# Minibinder variants against a glutathione S-transferase domain-containing protein

The target was a glutathione S-transferase domain-containing protein from Actinomycetota, possibly a single domain of it.

Target sequence: MVLPVTADHRDDPRAGTENSNGRRLVHLCTSSEWEQARAAGERITPSLGTEGFVHLSAPHQVHLPANRLFAGRTDMLLLWLDPAGLTAPLRWEPGVPGDPGSMRFPHLYGPLPVAAVVGTSYYSPDANGTFPALTADPEQWPDARTA

Starting binder sequence: MSLKEVMERRFEELAANPDFTEAEFFKAFFALYDYFAPLARRTLSDEEAEELLRLARRYMFQFYLEWRRRRRR

The predicted pose of the binder on its target:
Amino acid sequence: MVLPVTADHRDDPRAGTENSNGRRLVHLCTSSEWEQARAAGERITPSLGTEGFVHLSAPHQVHLPANRLFAGRTDMLLLWLDPAGLTAPLRWEPGVPGDPGSMRFPHLYGPLPVAAVVGTSYYSPDANGTFPALTADPEQWPDARTA
Amino acid sequence: MSLKEVMERRFEELAANPDFTEAEFFKAFFALYDYFAPLARRTLSDEEAEELLRLARRYMFQFYLEWRRRRRR
């Protein structure tokens, strides 16, 4: 039996914590982008061409890129990811210069497979156009067994 | 040669190797990238270092797409 190549999670700041549900990652995209990804079986983002990786977030981080890049957008989805379904290298690296210096974001160095998506949810800004921080309770996050 | 030119050559040579598996390519890429990244950050401005490292990552993705195309055909 040949074991599959799996993503490297060594730098995940959540390593050694709770069950796998607590290690969920999220990816921001539009509803249209998700439809295209489902048809293709994977999501190849513009950032792969310009930066060399797909931007992902832990759930507690995702409001930061959402507010920086997509303030006021009403067509956004969160793709909820099981990290075990990511086969390309995953590296936790600093975000943009304005982020806290110790904060690291997961960068996926390859296409995002649809098979890694365990749920989706709408992600809507408030009346001021601001995306709220997500709940810290992993029990409220989408899961393929409950979705 | 400038640091930029040295890195470009090394990543181009890496990307030209036809015999890598996907895992071998990424291992080799990150070994090289992790060697050059701190050097670039120590010797160049933040902007110059970031641009150089972004260029390296773009070479990586271009090679990955070419490698996938050959293997899936």

All structures and binding outcomes described here were computed, not measured.

## A23E and R58Y

Binder A23, in helix 2, grazed target V5, while R58, in helix 3, rested against target T50. With both mutated, the variant came out behind the starting design in the prediction, so that design remained the baseline. E23 only brushed target L3, and Y58 target G49. The binder shifted, and its R57 lost a salt bridge to target E51. Either mutation could have disturbed the fit.

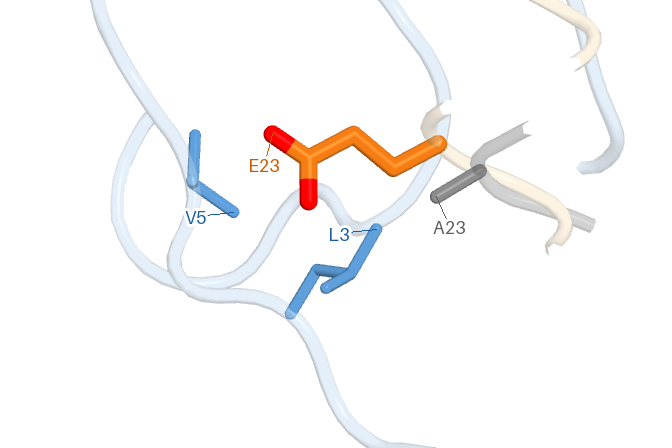
A23E near target L3 and V5, with the old side chain gray, the new one orange and target residues blue. The close-ups each come from a single predicted structure, whose polar contacts are dashed; the text goes by what most predictions agree on, which may be fewer bonds.

## D34Y and Y64S

In helix 2, D34 formed a salt bridge with target R91, and in helix 3, Y64 lay against target P111. The prediction put this variant far behind the baseline. It could not be placed reliably on the target. Losing a charge pair, losing an aromatic ring against proline, or both may have been responsible.

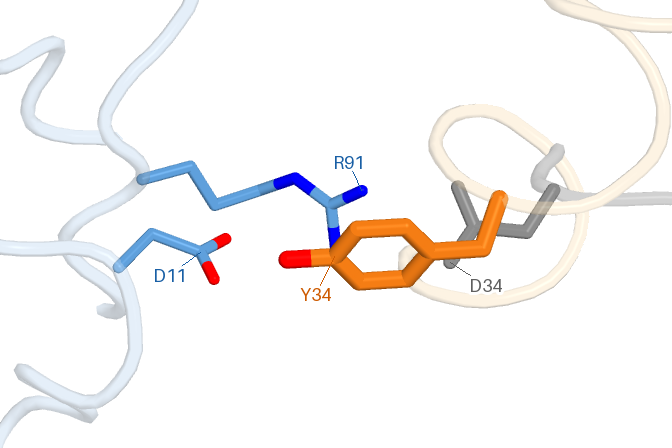
D34Y overlaid on the earlier design's pose, with target D11 and R91.

## R54S and R57H

Both helix 3 arginines formed salt bridges with target E51. R54 also touched target T50, while R57 hydrogen-bonded to the E51 backbone and leaned on target F53 and Y109. Replacing them left the variant far behind in the prediction. S54 scarcely reached T50. H57 kept the backbone bond and touched target E51 and G52, but missed the aromatic rings. The shorter side chains probably gave up too much reach and charge together.

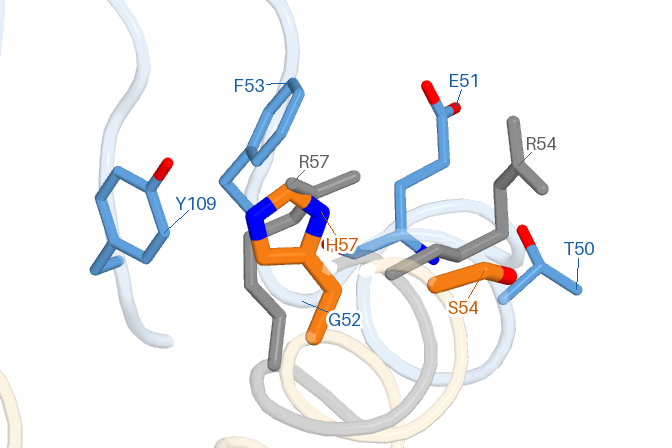
R57H and R54S with target T50, E51, G52, F53 and Y109.

## R73Q

R73, in the loop at the binder's C terminus, had no lasting contact with the target. The variant came out ahead in the prediction and became the baseline. Q73 made no lasting contact either, so the interface did not explain the gain. Less repulsion within the arginine-rich tail was one possibility.

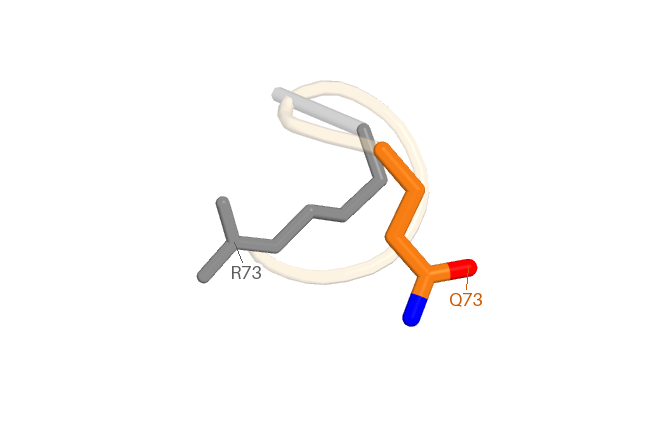
R73Q, with no target residue near enough to draw.

## R68Y

Late in helix 3, R68 formed a salt bridge with target E42. Tyrosine there fell behind the baseline in the prediction. Y68 found no stable partner, and binder A23 lost its contact with target V5. A neutral ring presumably could not replace the charge pairing.

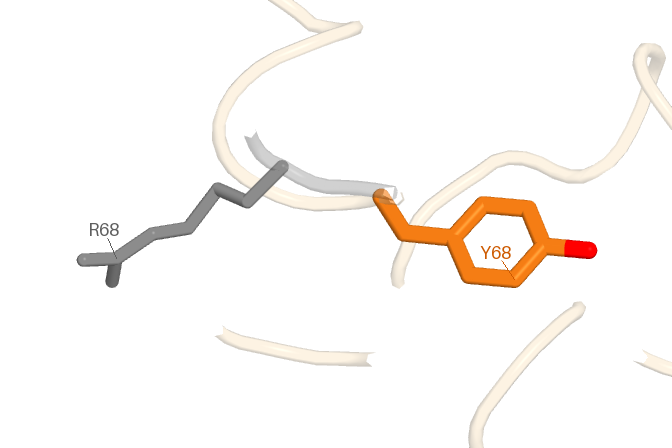
R68Y, with the old binder overlaid on the new pose and no target residue near enough to draw.

## F26Q and R57N

F26, in helix 2, sat against target P89, while R57 engaged target E51, F53 and Y109. This pair finished far behind in the prediction, without a dependable binding pose. Small polar amides probably suited these ring-bearing target loops poorly, though the two effects could not be separated.

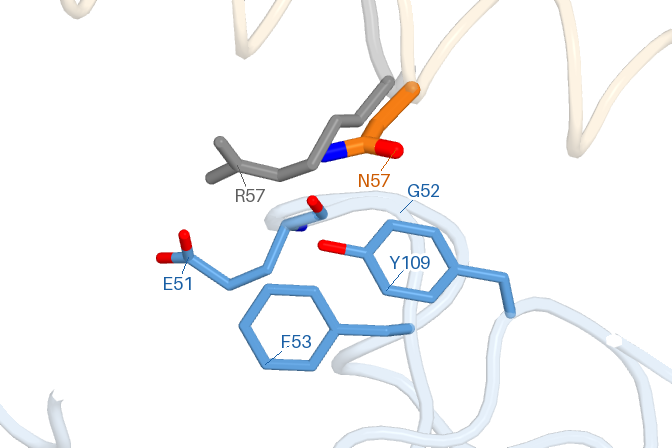
R57N overlaid on the earlier design's pose, with target E51, G52, F53 and Y109.

## D34M and R68E

Each original residue made a salt bridge, D34 with target R91 and R68 with target E42. In the prediction, the variant trailed far behind the baseline, and its position on the target was uncertain. Methionine removed one charge, and glutamate reversed the other, possibly repelling E42.

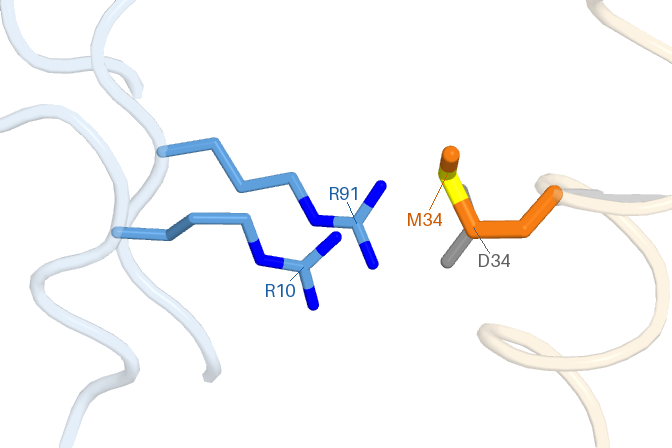
D34M overlaid on the earlier design's pose, with target R10 and R91.

## D34F

Here D34, the partner of target R91, was mutated alone. The variant came out far behind in the prediction, with no trustworthy pose. Together with the tyrosine and methionine variants, this suggested that the site needed a small acidic group, although lost charge and added bulk could not be told apart.

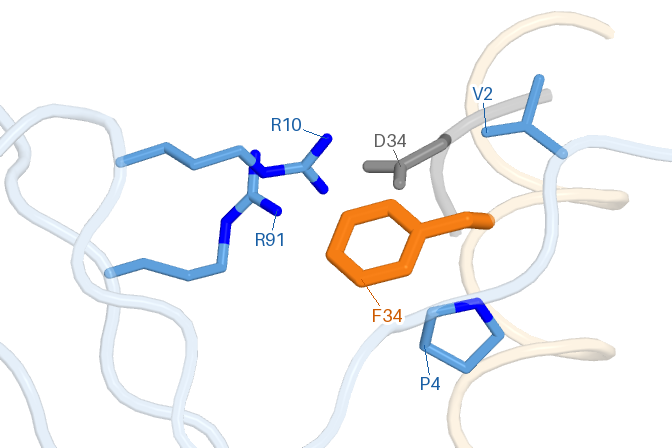
D34F with target V2, P4, R10 and R91.

## F26L and R58M

In the baseline, F26 touched target P89, while R58 touched target T50 and hydrogen-bonded to the backbone of target G49. The two mutations put the design far behind in the prediction. L26 lost steady contact, and M58 stayed against T50 without the hydrogen bond. Binder A23 also left target V5, and at target E51, binder R54 lost its packing and R57 its salt bridge. Leucine may have been too small, and methionine's side chain could not donate a hydrogen bond.

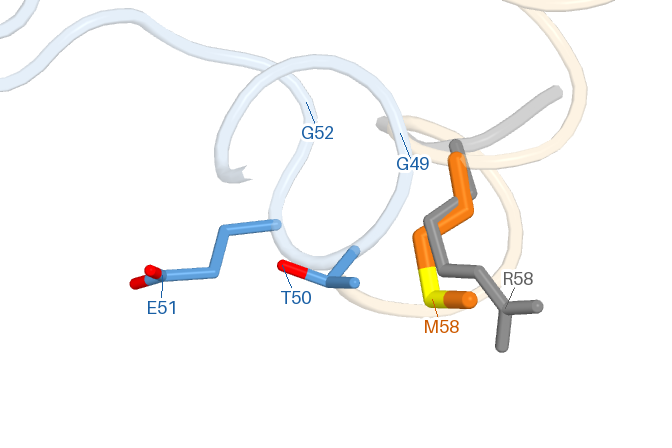
R58M with target G49, T50, E51 and G52.

## R57D

R57 held both the side chain and the backbone of target E51 while lying against target F53 and Y109. Aspartate landed far behind in the prediction. No reliable complex emerged, plausibly because a short acid would both repel E51 and fall short of the rings.

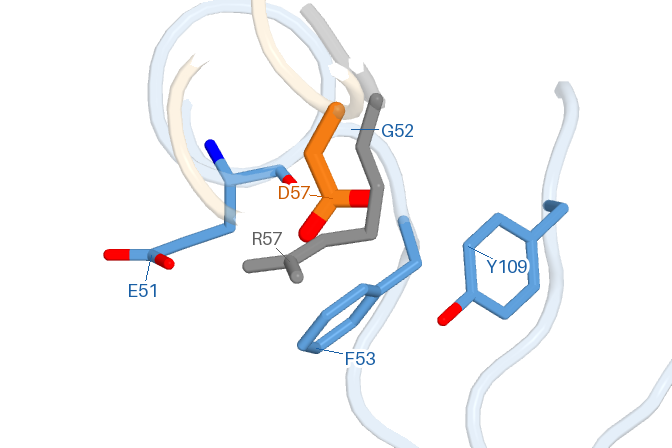
R57D overlaid on the earlier design's pose, with target E51, G52, F53 and Y109.

## F26W and Q62G

F26 rested on target P89, whereas Q62, in helix 3, had no consistent target partner. The prediction placed this variant ahead, and both mutations entered the baseline. W26 kept P89 and also reached target Y109, while G62 stayed out of contact. Binder A23 lost target V5, and binder M60 lost Y109. The broader indole ring was a plausible source of the gain, but it was not tested alone.

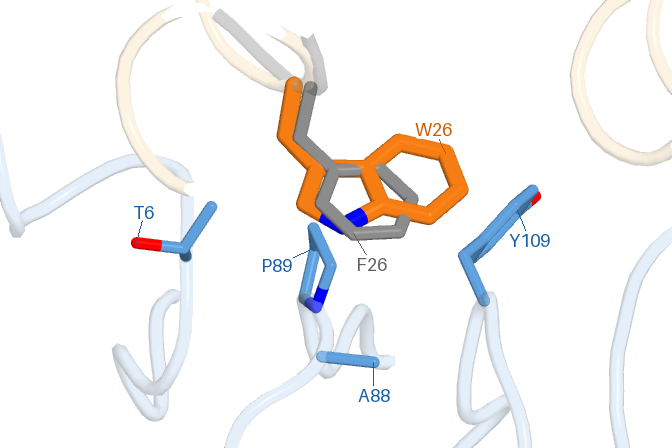
F26W with target T6, A88, P89 and Y109.

## R68K

This mutation exchanged R68, the salt-bridge partner of target E42, for another basic residue. The variant dropped far behind the baseline in the prediction. K68 held no steady contact, suggesting that the bridge needed arginine's reach or its broad guanidinium group as well as its charge. The contacts did not explain why this setback was larger than tyrosine's.

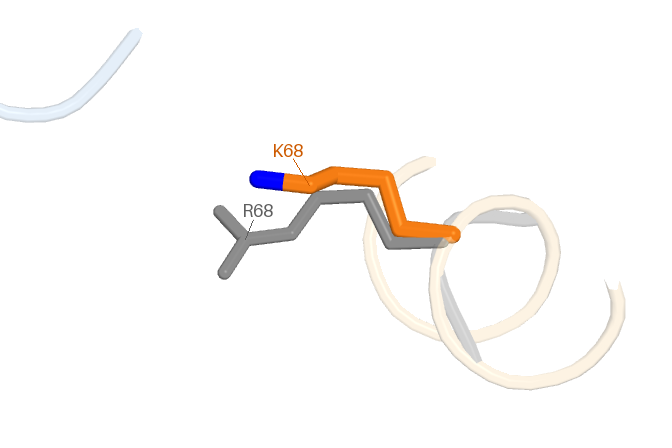
R68K, with the old binder overlaid on the new pose and no target residue near enough to draw.

## F30M and G62Q

F30, in helix 2, lay against target P89, R91 and Y109, while G62, here returned to glutamine, had no stable target contact. The variant moved ahead in the prediction and replaced the baseline. M30 kept the same partners, and Q62 gained none. Elsewhere, binder W26 picked up target A88, binder Y33 met target Y109, and binder R57 met target G52. Flexible methionine may have let the helices settle closer, or glutamine may have steadied helix 3 better than glycine.

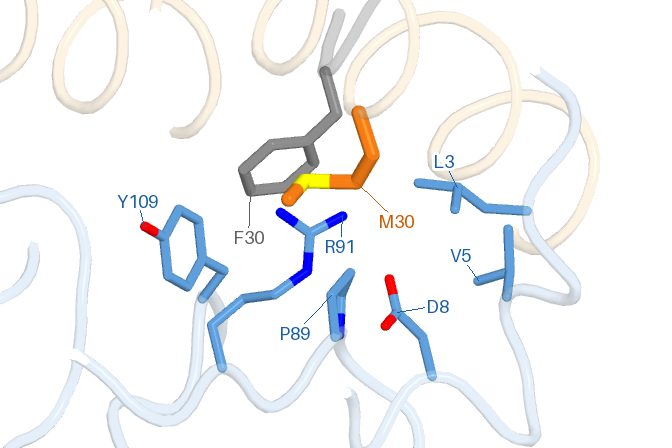
F30M with target L3, V5, D8, P89, R91 and Y109.

## E50D

Binder E50, in helix 3, sat near the similarly charged target E51. Shortening it left the variant about level with the baseline in the prediction, and the mutation was not kept. D50 had no persistent contact, which suggested that the apparent repulsion had cost little.

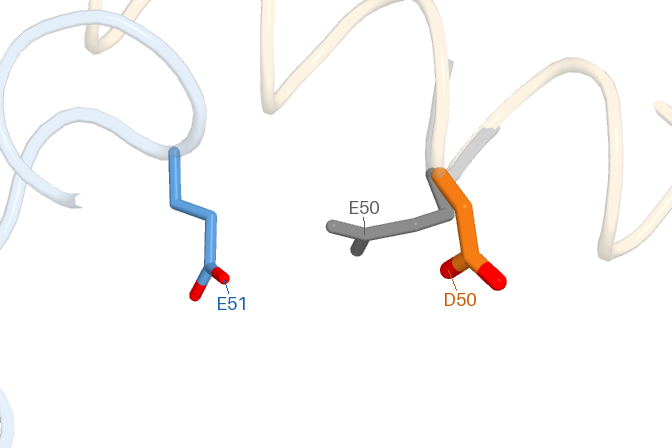
E50D with target E51.

## K27R and Y33R

In helix 2, K27 had no regular target contact, and Y33 leaned on target Y109. The variant came out far behind in the prediction. R27 touched target P89. R33 touched and hydrogen-bonded to Y109, but brought its positive charge close to target R91. The binder moved, its W26 trading target A88 for L48 and P111, its R57 bonding to the target T50 backbone, and its R54 losing packing against target E51. Repulsion from R91 may have outweighed the new contacts, though K27R could have contributed.

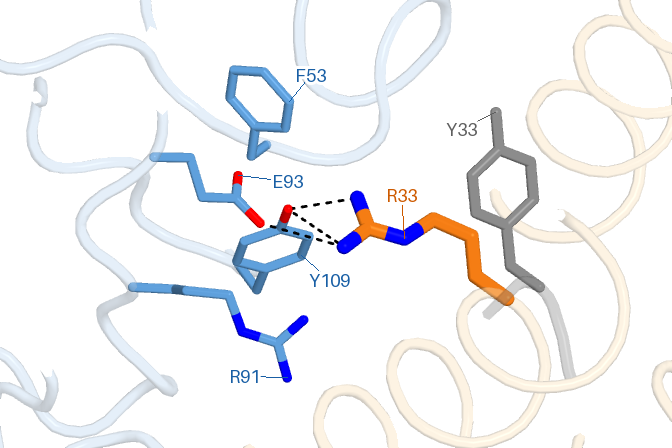
Y33R with target F53, R91, E93 and Y109, the old binder overlaid on the new pose.

## K27N and R54Q

K27 lacked a steady partner, while R54 touched target T50 and formed a salt bridge with target E51. The prediction showed roughly a tie, and the baseline stood. N27 reached target V5, and Q54 hydrogen-bonded to the T50 backbone while staying against E51. Binder R57 lost its salt bridge to E51, and binder E50 no longer sat close to that acid. These gains and losses may have cancelled, implying that the E51 salt bridges were replaceable.

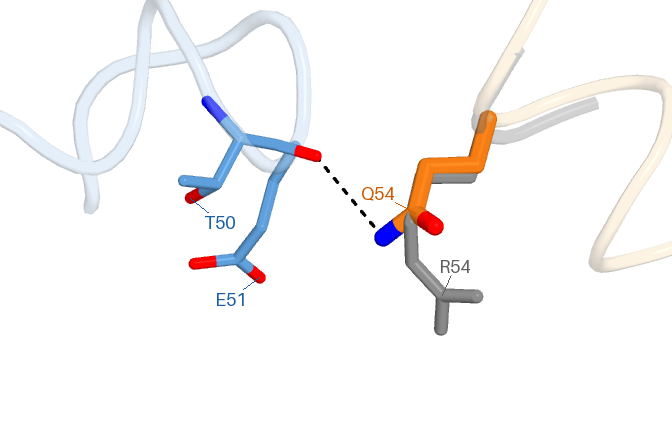
R54Q with target T50 and E51.

## A23S and R58E

A23 had no lasting contact in this baseline, while R58 bonded to the target G49 backbone and touched target T50. The pair ended far behind in the prediction. S23 hydrogen-bonded to target T6, and binder E22 to target T87, but E58 only skimmed target G49 and G52. Binder R54 and R57 both lost their salt bridges to target E51. An added acid probably suited this acidic stretch poorly, although R58E was not isolated.

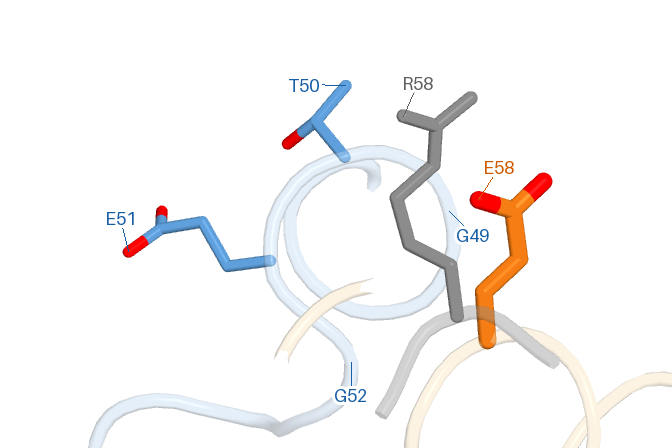
R58E with target G49, T50, E51 and G52.

## R73Q, F26W and F30M together

The best design carried these three mutations. It came out far ahead of the start in the prediction, with a confidently modelled interface.

Final binder sequence: MSLKEVMERRFEELAANPDFTEAEFWKAFMALYDYFAPLARRTLSDEEAEELLRLARRYMFQFYLEWRRRRRQ

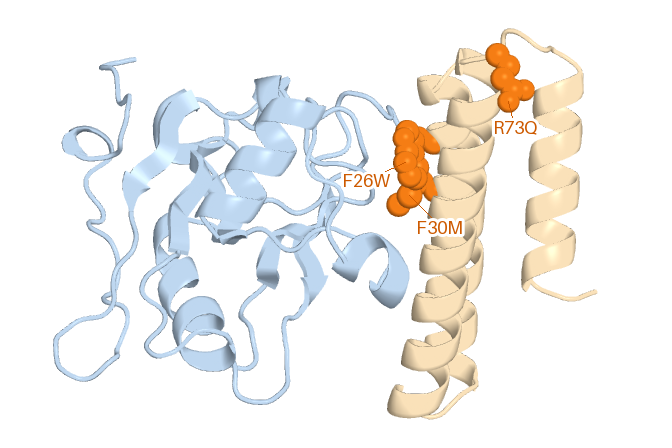
The final complex, with the target pale blue, the binder pale orange and side chains differing from the start as orange spheres.

On binder helix 2, the predictions favored hydrophobic side chains against target P89 and Y109: a large aromatic at 26, methionine or phenylalanine at 30, and tyrosine at 33. These preferences came from paired mutations. Beside them, the predictions favored aspartate at 34, which bridged target R10 and R91 in the final model.

On helix 3, they favored arginine at 57, spanning target E51, F53 and Y109, and at 68, reaching target E42. Arginine also appeared preferable at 58, against the target G49 backbone, while 50 accepted aspartate and 54 accepted glutamine alongside K27N. Binder M60, F61 and Y64 covered target Y109, L48 and P111, though none was tested alone.

The predictions argued against bulky neutral residues at 34, an acid at 57, and tyrosine or even lysine at 68. With less certainty, they also favored avoiding smaller residues at 26, positive charge at 33 and negative charge at 58.